# Side-chain edits in a minibinder against a cAMP-binding domain

This site posed a mixed chemical problem: a binder had to cover nonpolar side chains while accommodating the charges and exposed backbone groups beside them. The target was an alphaproteobacterial cAMP-binding domain, from CRP or a regulatory subunit of cAMP-dependent protein kinases.

Target sequence: MSDSLARKTQPQLDESLLVHLPPFSKLETRQIRAILDQATTRRIEEGAAIFDEGAPAERFYLLLDGYVRVVRLSPTGERITALHIPPGQLLGIARALGRTDYPATAVAAAESIVLSWPTRLWDSFVAEYEGFSTETYAVVGQRLEEMSERIMELATQHVEQRVANSLLRLINQTGRKVAGGIEIDFPITRQDLSEMTGTTLHTVSRLLSGWEKQGLVKSQRKRIMVCDAHALVVLSQP

Starting minibinder, 79 residues: MSREKRILYYLSDDQEYWELHRNARKAYKAYLRQLAYMQREGDNSGKARRKLERAFRELKKAKRELDEYADRKLAEAES

The two are predicted to dock like this:
């Protein structure tokens, strides 16, 4: 009964919100609408899992708003963050990776809203919408190149630049103006930042403490505020 | 510099920029939440549709106001 109602008059996301995202940027409006006709929009509360490691990969997703951490369990049972996903990116694309189960758990680091599709539609989307598959795999390839570039950056030891860039991206995406600066508008720790930047907790902690003494940032329990964004932009430049 | 960095470099202390930014973020969330609600509940009533349409119009307005303000201020700062 609910499927019948949904198919008949189901509201859809306006395609103008997707046209600039890589999977859709080469598609015609009619193609984007056809893809959206098969999507469900879901709200995920902060801290909730979108999918769990090892579960059957029955759906894939596009993050419309929020922030997602992709985590795996180490052999010793420790949680390791493998990936941070900002709005505009696909996740849970196990079929594209030749898998039938999720290789990691996706957790909403902030309240998040996603589009979701049954995984069974992946092959038809790839077959019917050339731009969808081409741009999706280009993003995956770009991710691999970015990982390689981060390895080279570690060799050059520009850690201050990486941490500054991460903070600037976060306040641009989720910043809230408060007395004294711009606060990242979800819980974030120095450990989270170390994982995002590929830098040790010791190094991130030392940088933030030094910047705090200079009045550039303020870090308290699960809150980080940028007090002088101008100075951080200068530090983020080569 | 990227547009994002230029905004943070020149406008990080601009209170109107951050008010417009907050308004655009709120409008985006409101639109997405309404859509998610309608799909979860199967509510395609005329009332729900009009609310969704209103939320989308407010989102477009808020984004336009934010982008136009930011672009004008960047042009002034970089002239």
């Amino acid at each position: 009964m609910s499927d019948s109602l949904a198919r008949k008059t189901q509201p859809q996301l306006d395609e103008s919100l997707l046209v600039h995202l890589p999977p859709f940027s080469k598609l015609e409006t009619r193609q984007i609408r056809a893809i959206l006709d098969q999507a469900t929009t879901r709200r995920i509360e902060e801290g909730a899992a979108i999918f769990d490691e090892g579960a059957p990969a029955e759906r894939f997703y596009l993050l419309l708003d929020g922030y997602v951490r992709v985590v795996r369990l180490s052999p010793t049972g420790e949680r390791i963050t493998a990936l941070h996903i900002p709005p505009g990116q696909l996740l849970g694309i196990a079929r594209a990776l030749g898998r039938t189960d999720y290789p990691a758990t996706a957790v909403a680091a902030a309240e998040s809203i996603v589009l979701s599709w049954p995984t069974r539609l992946w092959d038809s989307f790839v077959a019917e919408y050339e731009g969808f598959s081409t741009e999706t795999y280009a993003v995956v390839g770009q991710r691999l190149e970015e990982m390689s570039e981060r390895i080279m950056e570690l060799a050059t030891q520009h850690v201050e630049q990486r941490v500054a860039n991460s903070l600037l991206r976060l306040i641009n995406q989720t910043g809230r103006k408060v007395a004294g600066g711009i606060e990242i508008d979800f819980p974030i720790t120095r450990q989270d930042l170390s994982e995002m930047t590929g830098t040790t907790l010791h190094t991130v902690s030392r940088l933030l403490s030094g910047w705090e003494k200079q009045g550039l940032v303020k870090s308290q329990r699960k809150r980080i505020m940028v007090c002088d964004a101008h100075a951080l932009v200068v530090l983020s430049q080569p | 510099m990227s547009r994002e960095k230029r905004i943070l470099y020149y406008l990080s202390d601009d209170q109107e920029y951050w008010e417009l930014h907050r308004n655009a973020r709120k409008a985006y969330k409101a639109y997405l939440r309404q859509l998610a609600y309608m799909q979860r509940e199967g509510d395609n009533s005329g009332k729900a549709r009009r609310k969704l349409e209103r939320a989308f119009r407010e989102l477009k307005k808020a984004k336009r106001e934010l982008d136009e303000y930011a672009d004008r201020k960047l042009a002034e700062a970089e002239s």

Every structure and outcome here came from computer prediction, with nothing measured at the bench. Each variant was made from the current lead, initially the starting design, and compared with it. Edits were kept only where stated.

1. E4L with Y31H gave a predicted loss. In helix 2, binder Tyr31 had rested against target Leu13 and Leu17 and hydrogen-bonded to the Asp14 backbone; histidine only grazed target His20. In helix 1, binder Leu4 lay against target Leu168, Arg169 and Asn172 but lacked glutamate's hydrogen bond to Asn172. The binder shifted, and either edit could have been responsible.

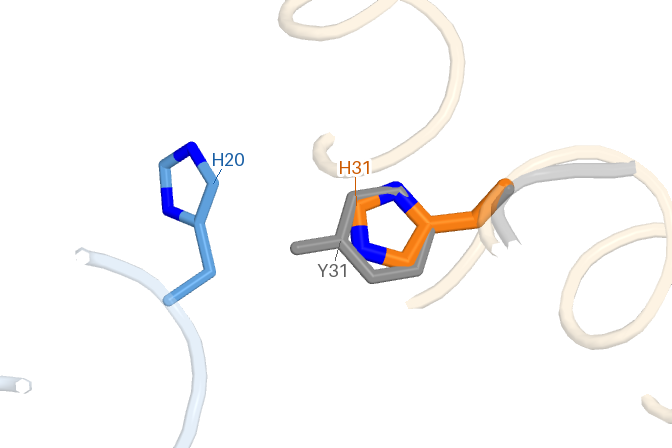
Y31H near target His20, with the old binder laid onto the new pose; close-ups show the old side chain gray, the new one orange and target residues blue. Each close-up shows one of several predicted models, with close polar atoms joined by dashes; the discussion ignores those that don't recur across predictions.

2. R33V with L35W was expected to reduce affinity. On helix 2, valine removed binder Arg33's salt bridge to target Glu111, along with its like-charge approach to target Arg43. Binder Trp35 kept leucine's contacts with target Pro11, Gln12, Leu13 and Thr41, adding Leu115 and a hydrogen bond to the Pro11 backbone. These additions apparently did not offset the salt bridge and hydrogen bonds lost elsewhere.

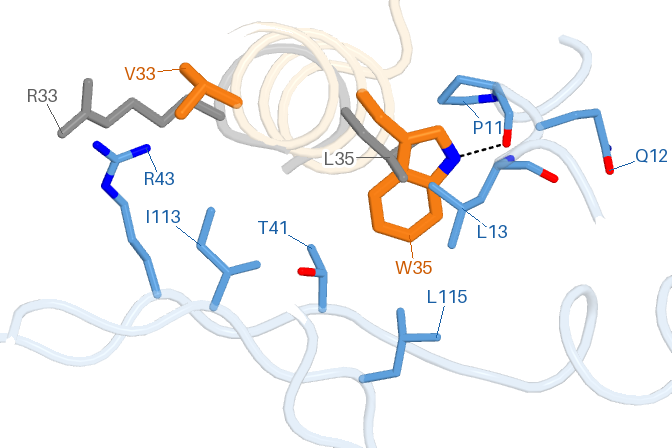
L35W and R33V with target Pro11, Leu13, Thr41, Arg43 and Leu115.

3. Y9M with Y31N produced a large predicted loss. Binder Tyr9, in helix 1, had contacted target His230 and Val233. The variant could not be placed reliably, so the costs of removing the two rings could not be traced.

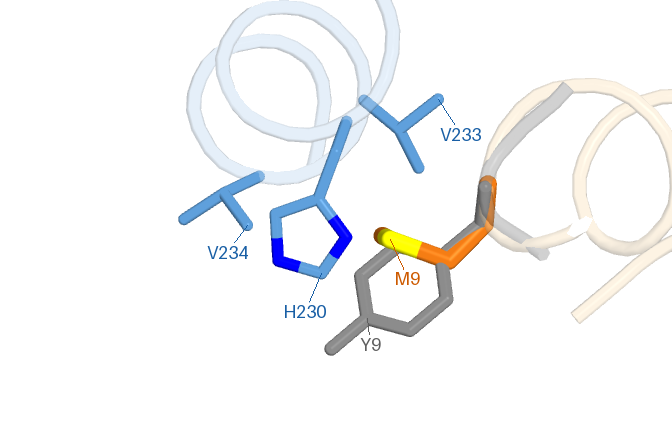
Y9M laid onto the earlier pose, beside target His230, Val233 and Val234.

4. Y31S alone brought a predicted loss. Serine made no lasting target contact, probably because it was too short to cover target Leu13 and Leu17 or carry its hydroxyl to the Asp14 backbone.

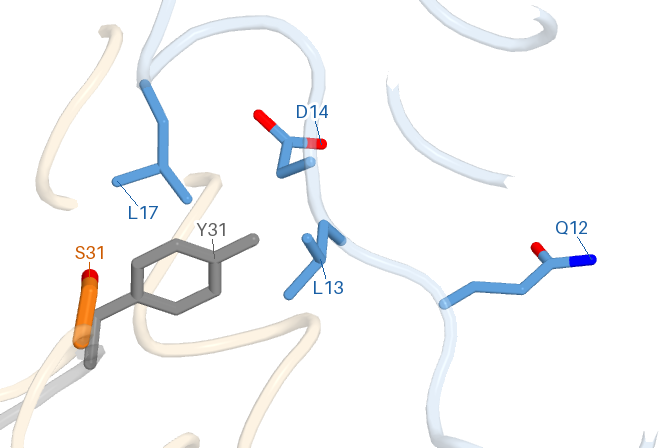
Y31S with target Gln12, Leu13, Asp14 and Leu17.

5. Pairing Y9Q with K29H was expected to reduce affinity. The edits removed the ring beside target His230 and Val233 and the helix 2 lysine that had formed a salt bridge with target Asp65. Histidine is mostly uncharged at neutral pH, but without a dependable pose any explanation remained tentative.

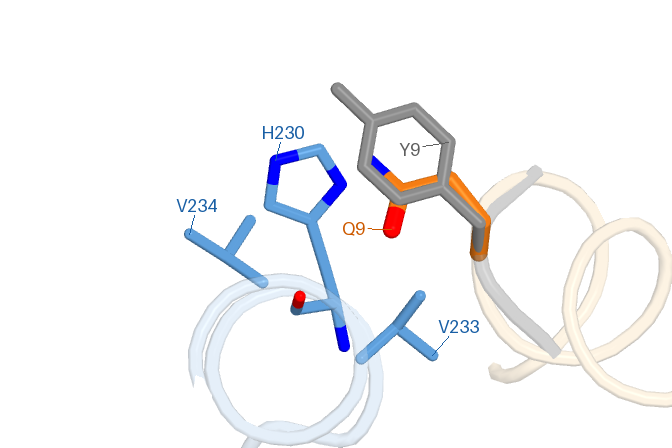
Y9Q superimposed on the earlier pose, near target His230, Val233 and Val234.

6. For S12N with Q39F, the result was a predicted loss. Binder Ser12, in a loop, had made a backbone hydrogen bond with target Lys177, while Gln39 on helix 2 had bonded to the backbone of target Pro11 and Thr41. A phenyl ring cannot replace those bonds, a plausible cost, although the variant's placement was uncertain.

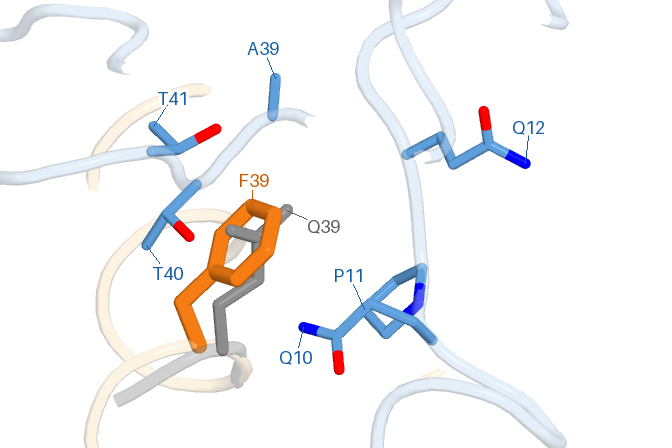
Q39F laid onto the earlier pose, among target Gln10, Pro11, Thr40 and Thr41.

7. S12Y with Y31L led to a large predicted loss. One edit added bulk to the binder loop near target Lys177, and the other removed the hydroxyl suited to bonding with the target Asp14 backbone. No reliable arrangement emerged to show which mattered more.

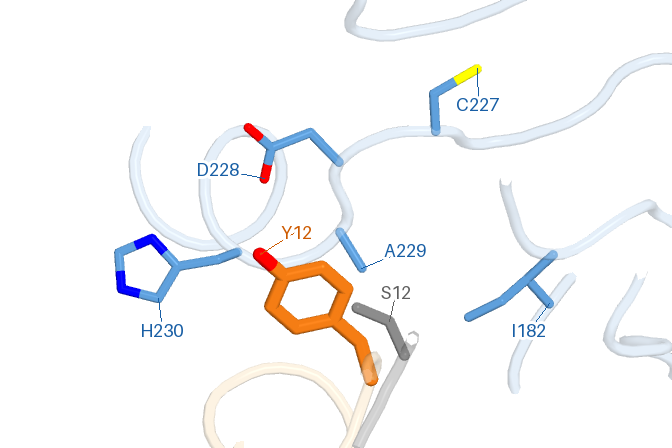
S12Y with target Ile182, Cys227, Asp228, Ala229 and His230.

8. Q39H yielded a predicted gain. Binder His39 preserved glutamine's hydrogen bonds to the backbone of target Pro11 and Thr41 and extended its packing from Thr41 to Gln10 and Thr40. Binder Leu52 also met target Pro11. The polar ring seemingly covered more surface while still satisfying the backbone, and this variant became the current lead.

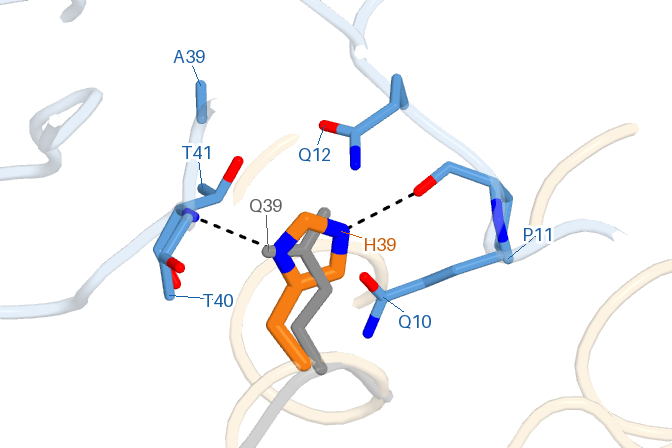
Q39H among target Gln10, Pro11, Thr40 and Thr41.

9. L8S was expected to reduce affinity sharply. Binder Leu8, in helix 1, had nestled against target Leu168 and Ile171. Small, polar serine presumably gave up that hydrophobic contact, though the variant had no trustworthy pose.

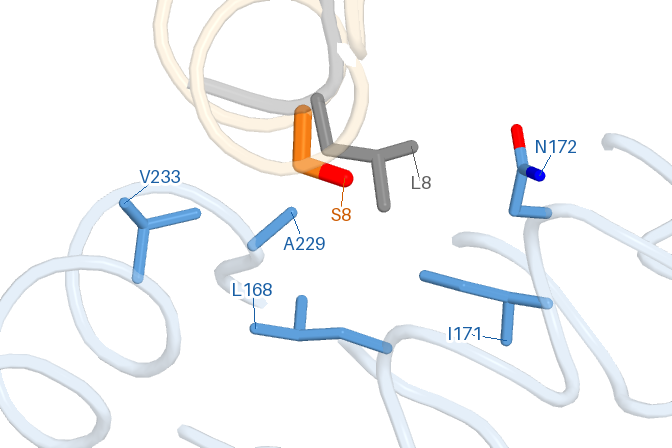
L8S overlaid on the earlier pose, with target Leu168, Ile171 and Val233.

10. A large predicted loss followed R25Y. In the current lead, Arg25 on helix 2 formed a salt bridge with target Asp65 and a hydrogen bond to the Gln173 backbone. Tyrosine's lack of positive charge may have mattered, but its contacts could not be resolved.

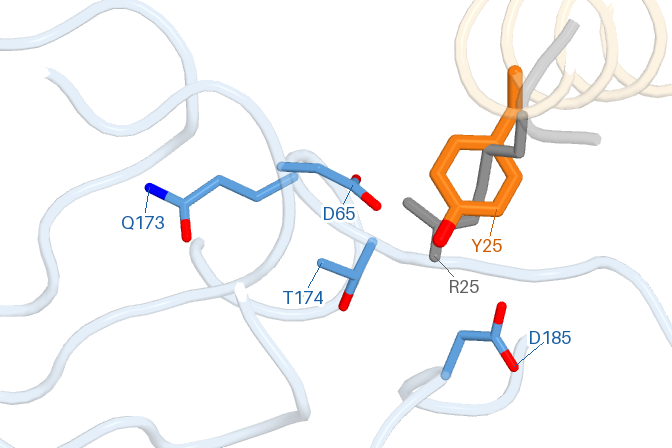
R25Y with target Asp65, Gln173, Thr174 and Asp185.

11. R25K with R49H gave a large predicted loss. Binder Lys25 paired with target Asp185 in place of Asp65 and Gln173. In helix 3, binder Arg49 had bonded to the target Thr9 backbone and touched Pro11, whereas histidine lay against Gln12. Binder Arg33 also lost its salt bridge. Keeping the charge at position 25 did not protect this pair, though neither edit was isolated.

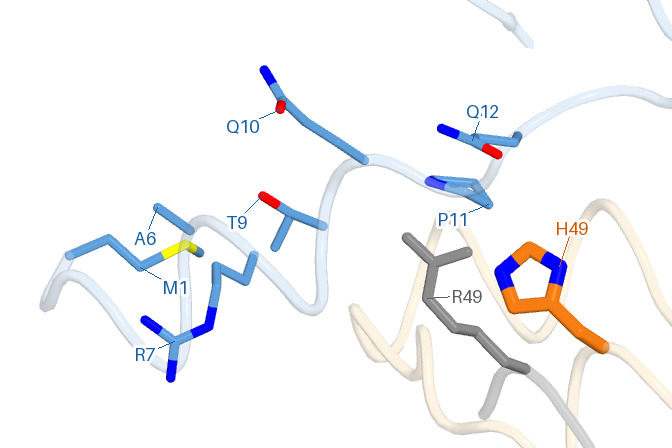
R49H beside target Thr9, Gln10, Pro11 and Gln12.

12. Together, K29Q and Y31F were expected to reduce affinity greatly. Binder Gln29 lost the salt bridge to target Asp65, and binder Phe31, with no hydroxyl for the target Asp14 backbone, only brushed Leu17. The binder moved, suggesting that one or both polar links had helped position helix 2.

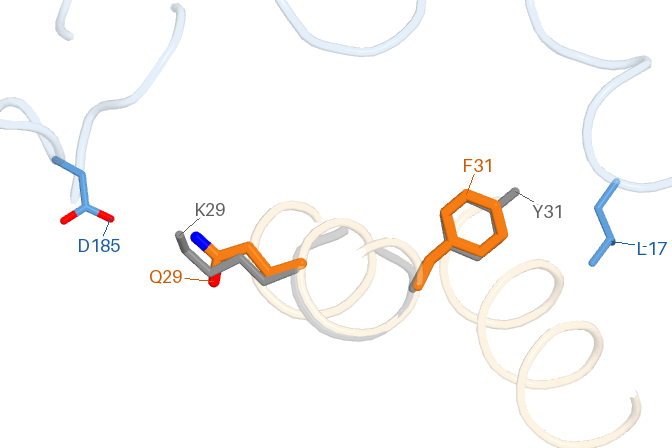
Y31F and K29Q with target Leu17 and Asp185, the old binder laid onto the new pose.

13. R25Y with N44D resulted in a large predicted loss. Binder Asn44, in a loop, had touched target Gln10. The variant's position was unresolved, and because R25Y had fared similarly alone, little could be concluded about the aspartate.

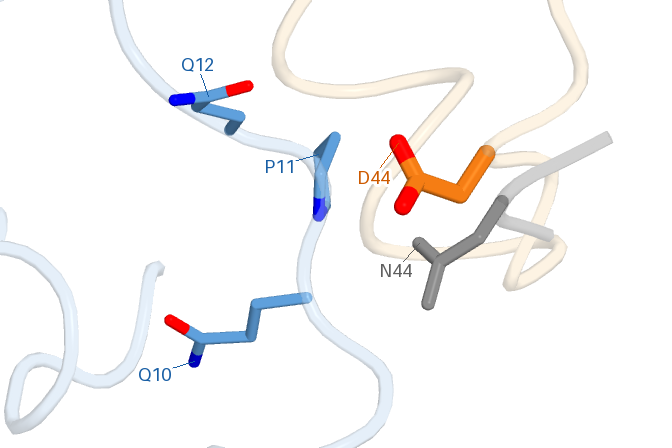
N44D near target Gln10, Pro11 and Gln12.

14. L32S registered a predicted loss. Binder Leu32, in helix 2, had covered target Leu64 and Ile113, while serine held no consistent contact. The pose shifted, binder Lys29 lost target Asp65, and binder Tyr31 lost target Leu13 and Asp14. The leucine therefore seemed to help seat its neighbours.

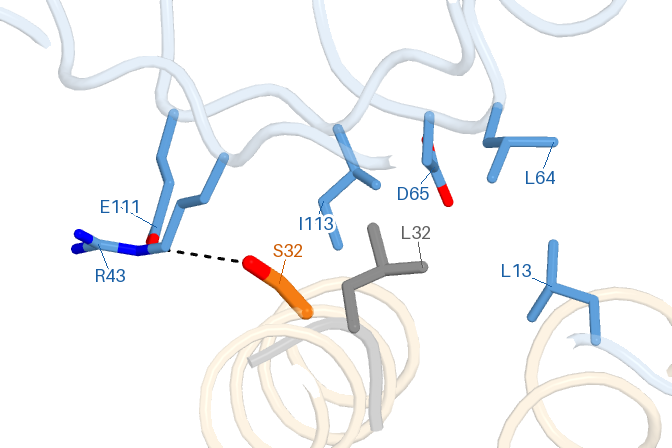
L32S with target Leu13, Leu64, Asp65 and Ile113.

15. R22H with F56L was expected to enhance affinity. Binder position 22, in helix 2, had no persistent target contact before or after. In helix 3, Leu56 kept phenylalanine's contact with target Asp14 but lost Leu17. Binder Lys60 gained a salt bridge to target Asp14, and binder Arg25 met target Thr174. The smaller residue may have made room for that bridge, but neither edit was tested alone. Both entered the current lead.

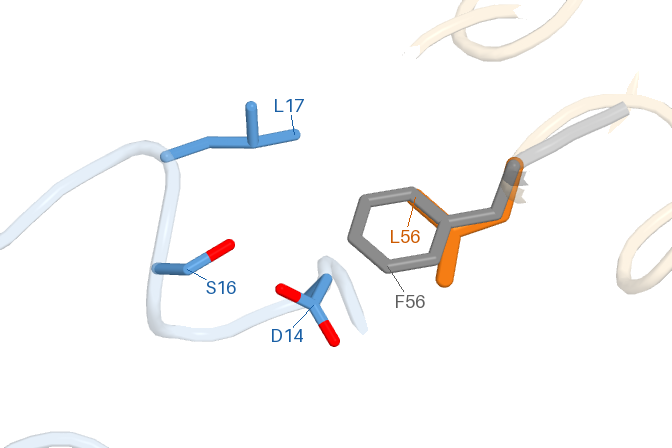
F56L beside target Asp14, Ser16 and Leu17.

16. With H21R and R33A came a large predicted loss. On helix 2, binder Arg21 bonded to the backbone of target Ile171, Asn172 and Gly175, where histidine had reached only Asn172. However, binder Ala33 gave up the salt bridge to target Glu111, and contacts near the binder's N terminus disappeared. As in round 2, extra hydrogen bonds apparently failed to compensate.

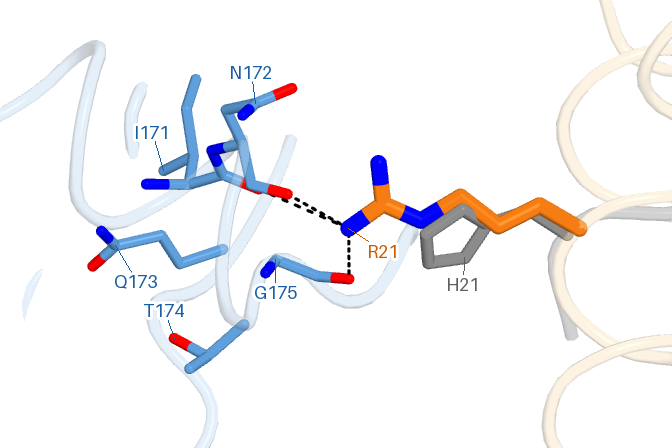
H21R with target Ile171, Asn172 and Gly175.

17. W18K with R40E produced a predicted gain. Early in helix 2, binder Trp18 had leaned against target Lys177 and Ile182; lysine scarcely reached Lys177. At the other end, binder Glu40 hydrogen-bonded to the target Arg43 backbone, where arginine had made no stable contact. An acid may have suited that basic neighbour better, though the edits were not separated. Both were kept, despite contacts lost at binder Met1 and Glu4.

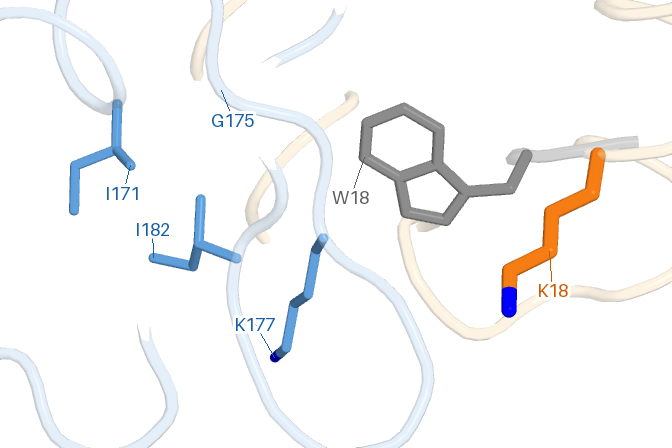
W18K with target Ile171, Gly175, Lys177 and Ile182.

The best design overall came from round 17 and carried W18K, R22H, Q39H, R40E and F56L. It showed a large predicted gain over the start, with a confidently modelled interface.

Final sequence: MSREKRILYYLSDDQEYKELHHNARKAYKAYLRQLAYMHEEGDNSGKARRKLERALRELKKAKRELDEYADRKLAEAES

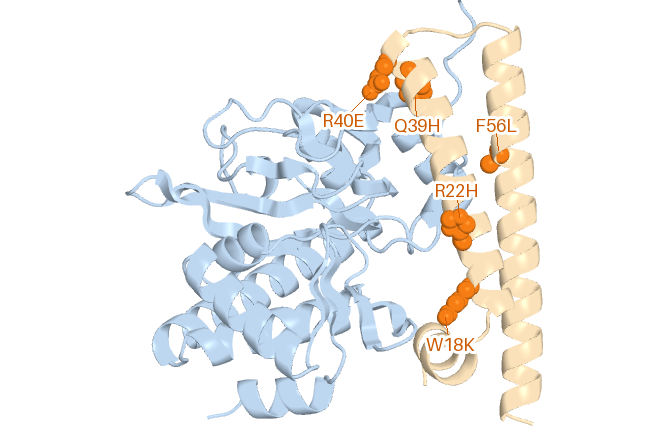
The final complex, with the target pale blue, the binder pale orange and side chains that differ from the start as orange spheres.

The predictions favored an interface carried by binder helix 2, with nonpolar side chains at its centre. Binder Tyr28 and Leu32 covered target Leu64, and binder Leu35 lay along target Pro11 to Leu13. Binder position 31 appeared to need both a ring and a hydroxyl: every variant lacking that tyrosine ranked lower, although only serine was tested alone. At binder position 39, histidine was preferred, combining backbone hydrogen bonds with broader packing.

Around this centre, the favored design kept binder Arg25, Lys29 and Arg33 facing the target's acidic Asp185, Asp65 and Glu111, while helix 3 supplied Leu52, Leu56, Leu59 and the Lys60 salt bridge. Binder Leu56 and Glu40 were supported only as members of pairs. The predictions argued against serine at binder positions 8, 31 or 32, even though Leu8 was not among the final contacts, and against tyrosine at 25. They also disfavored combinations that gave up a salt bridge to the acidic patch, even when hydrogen bonds were added elsewhere.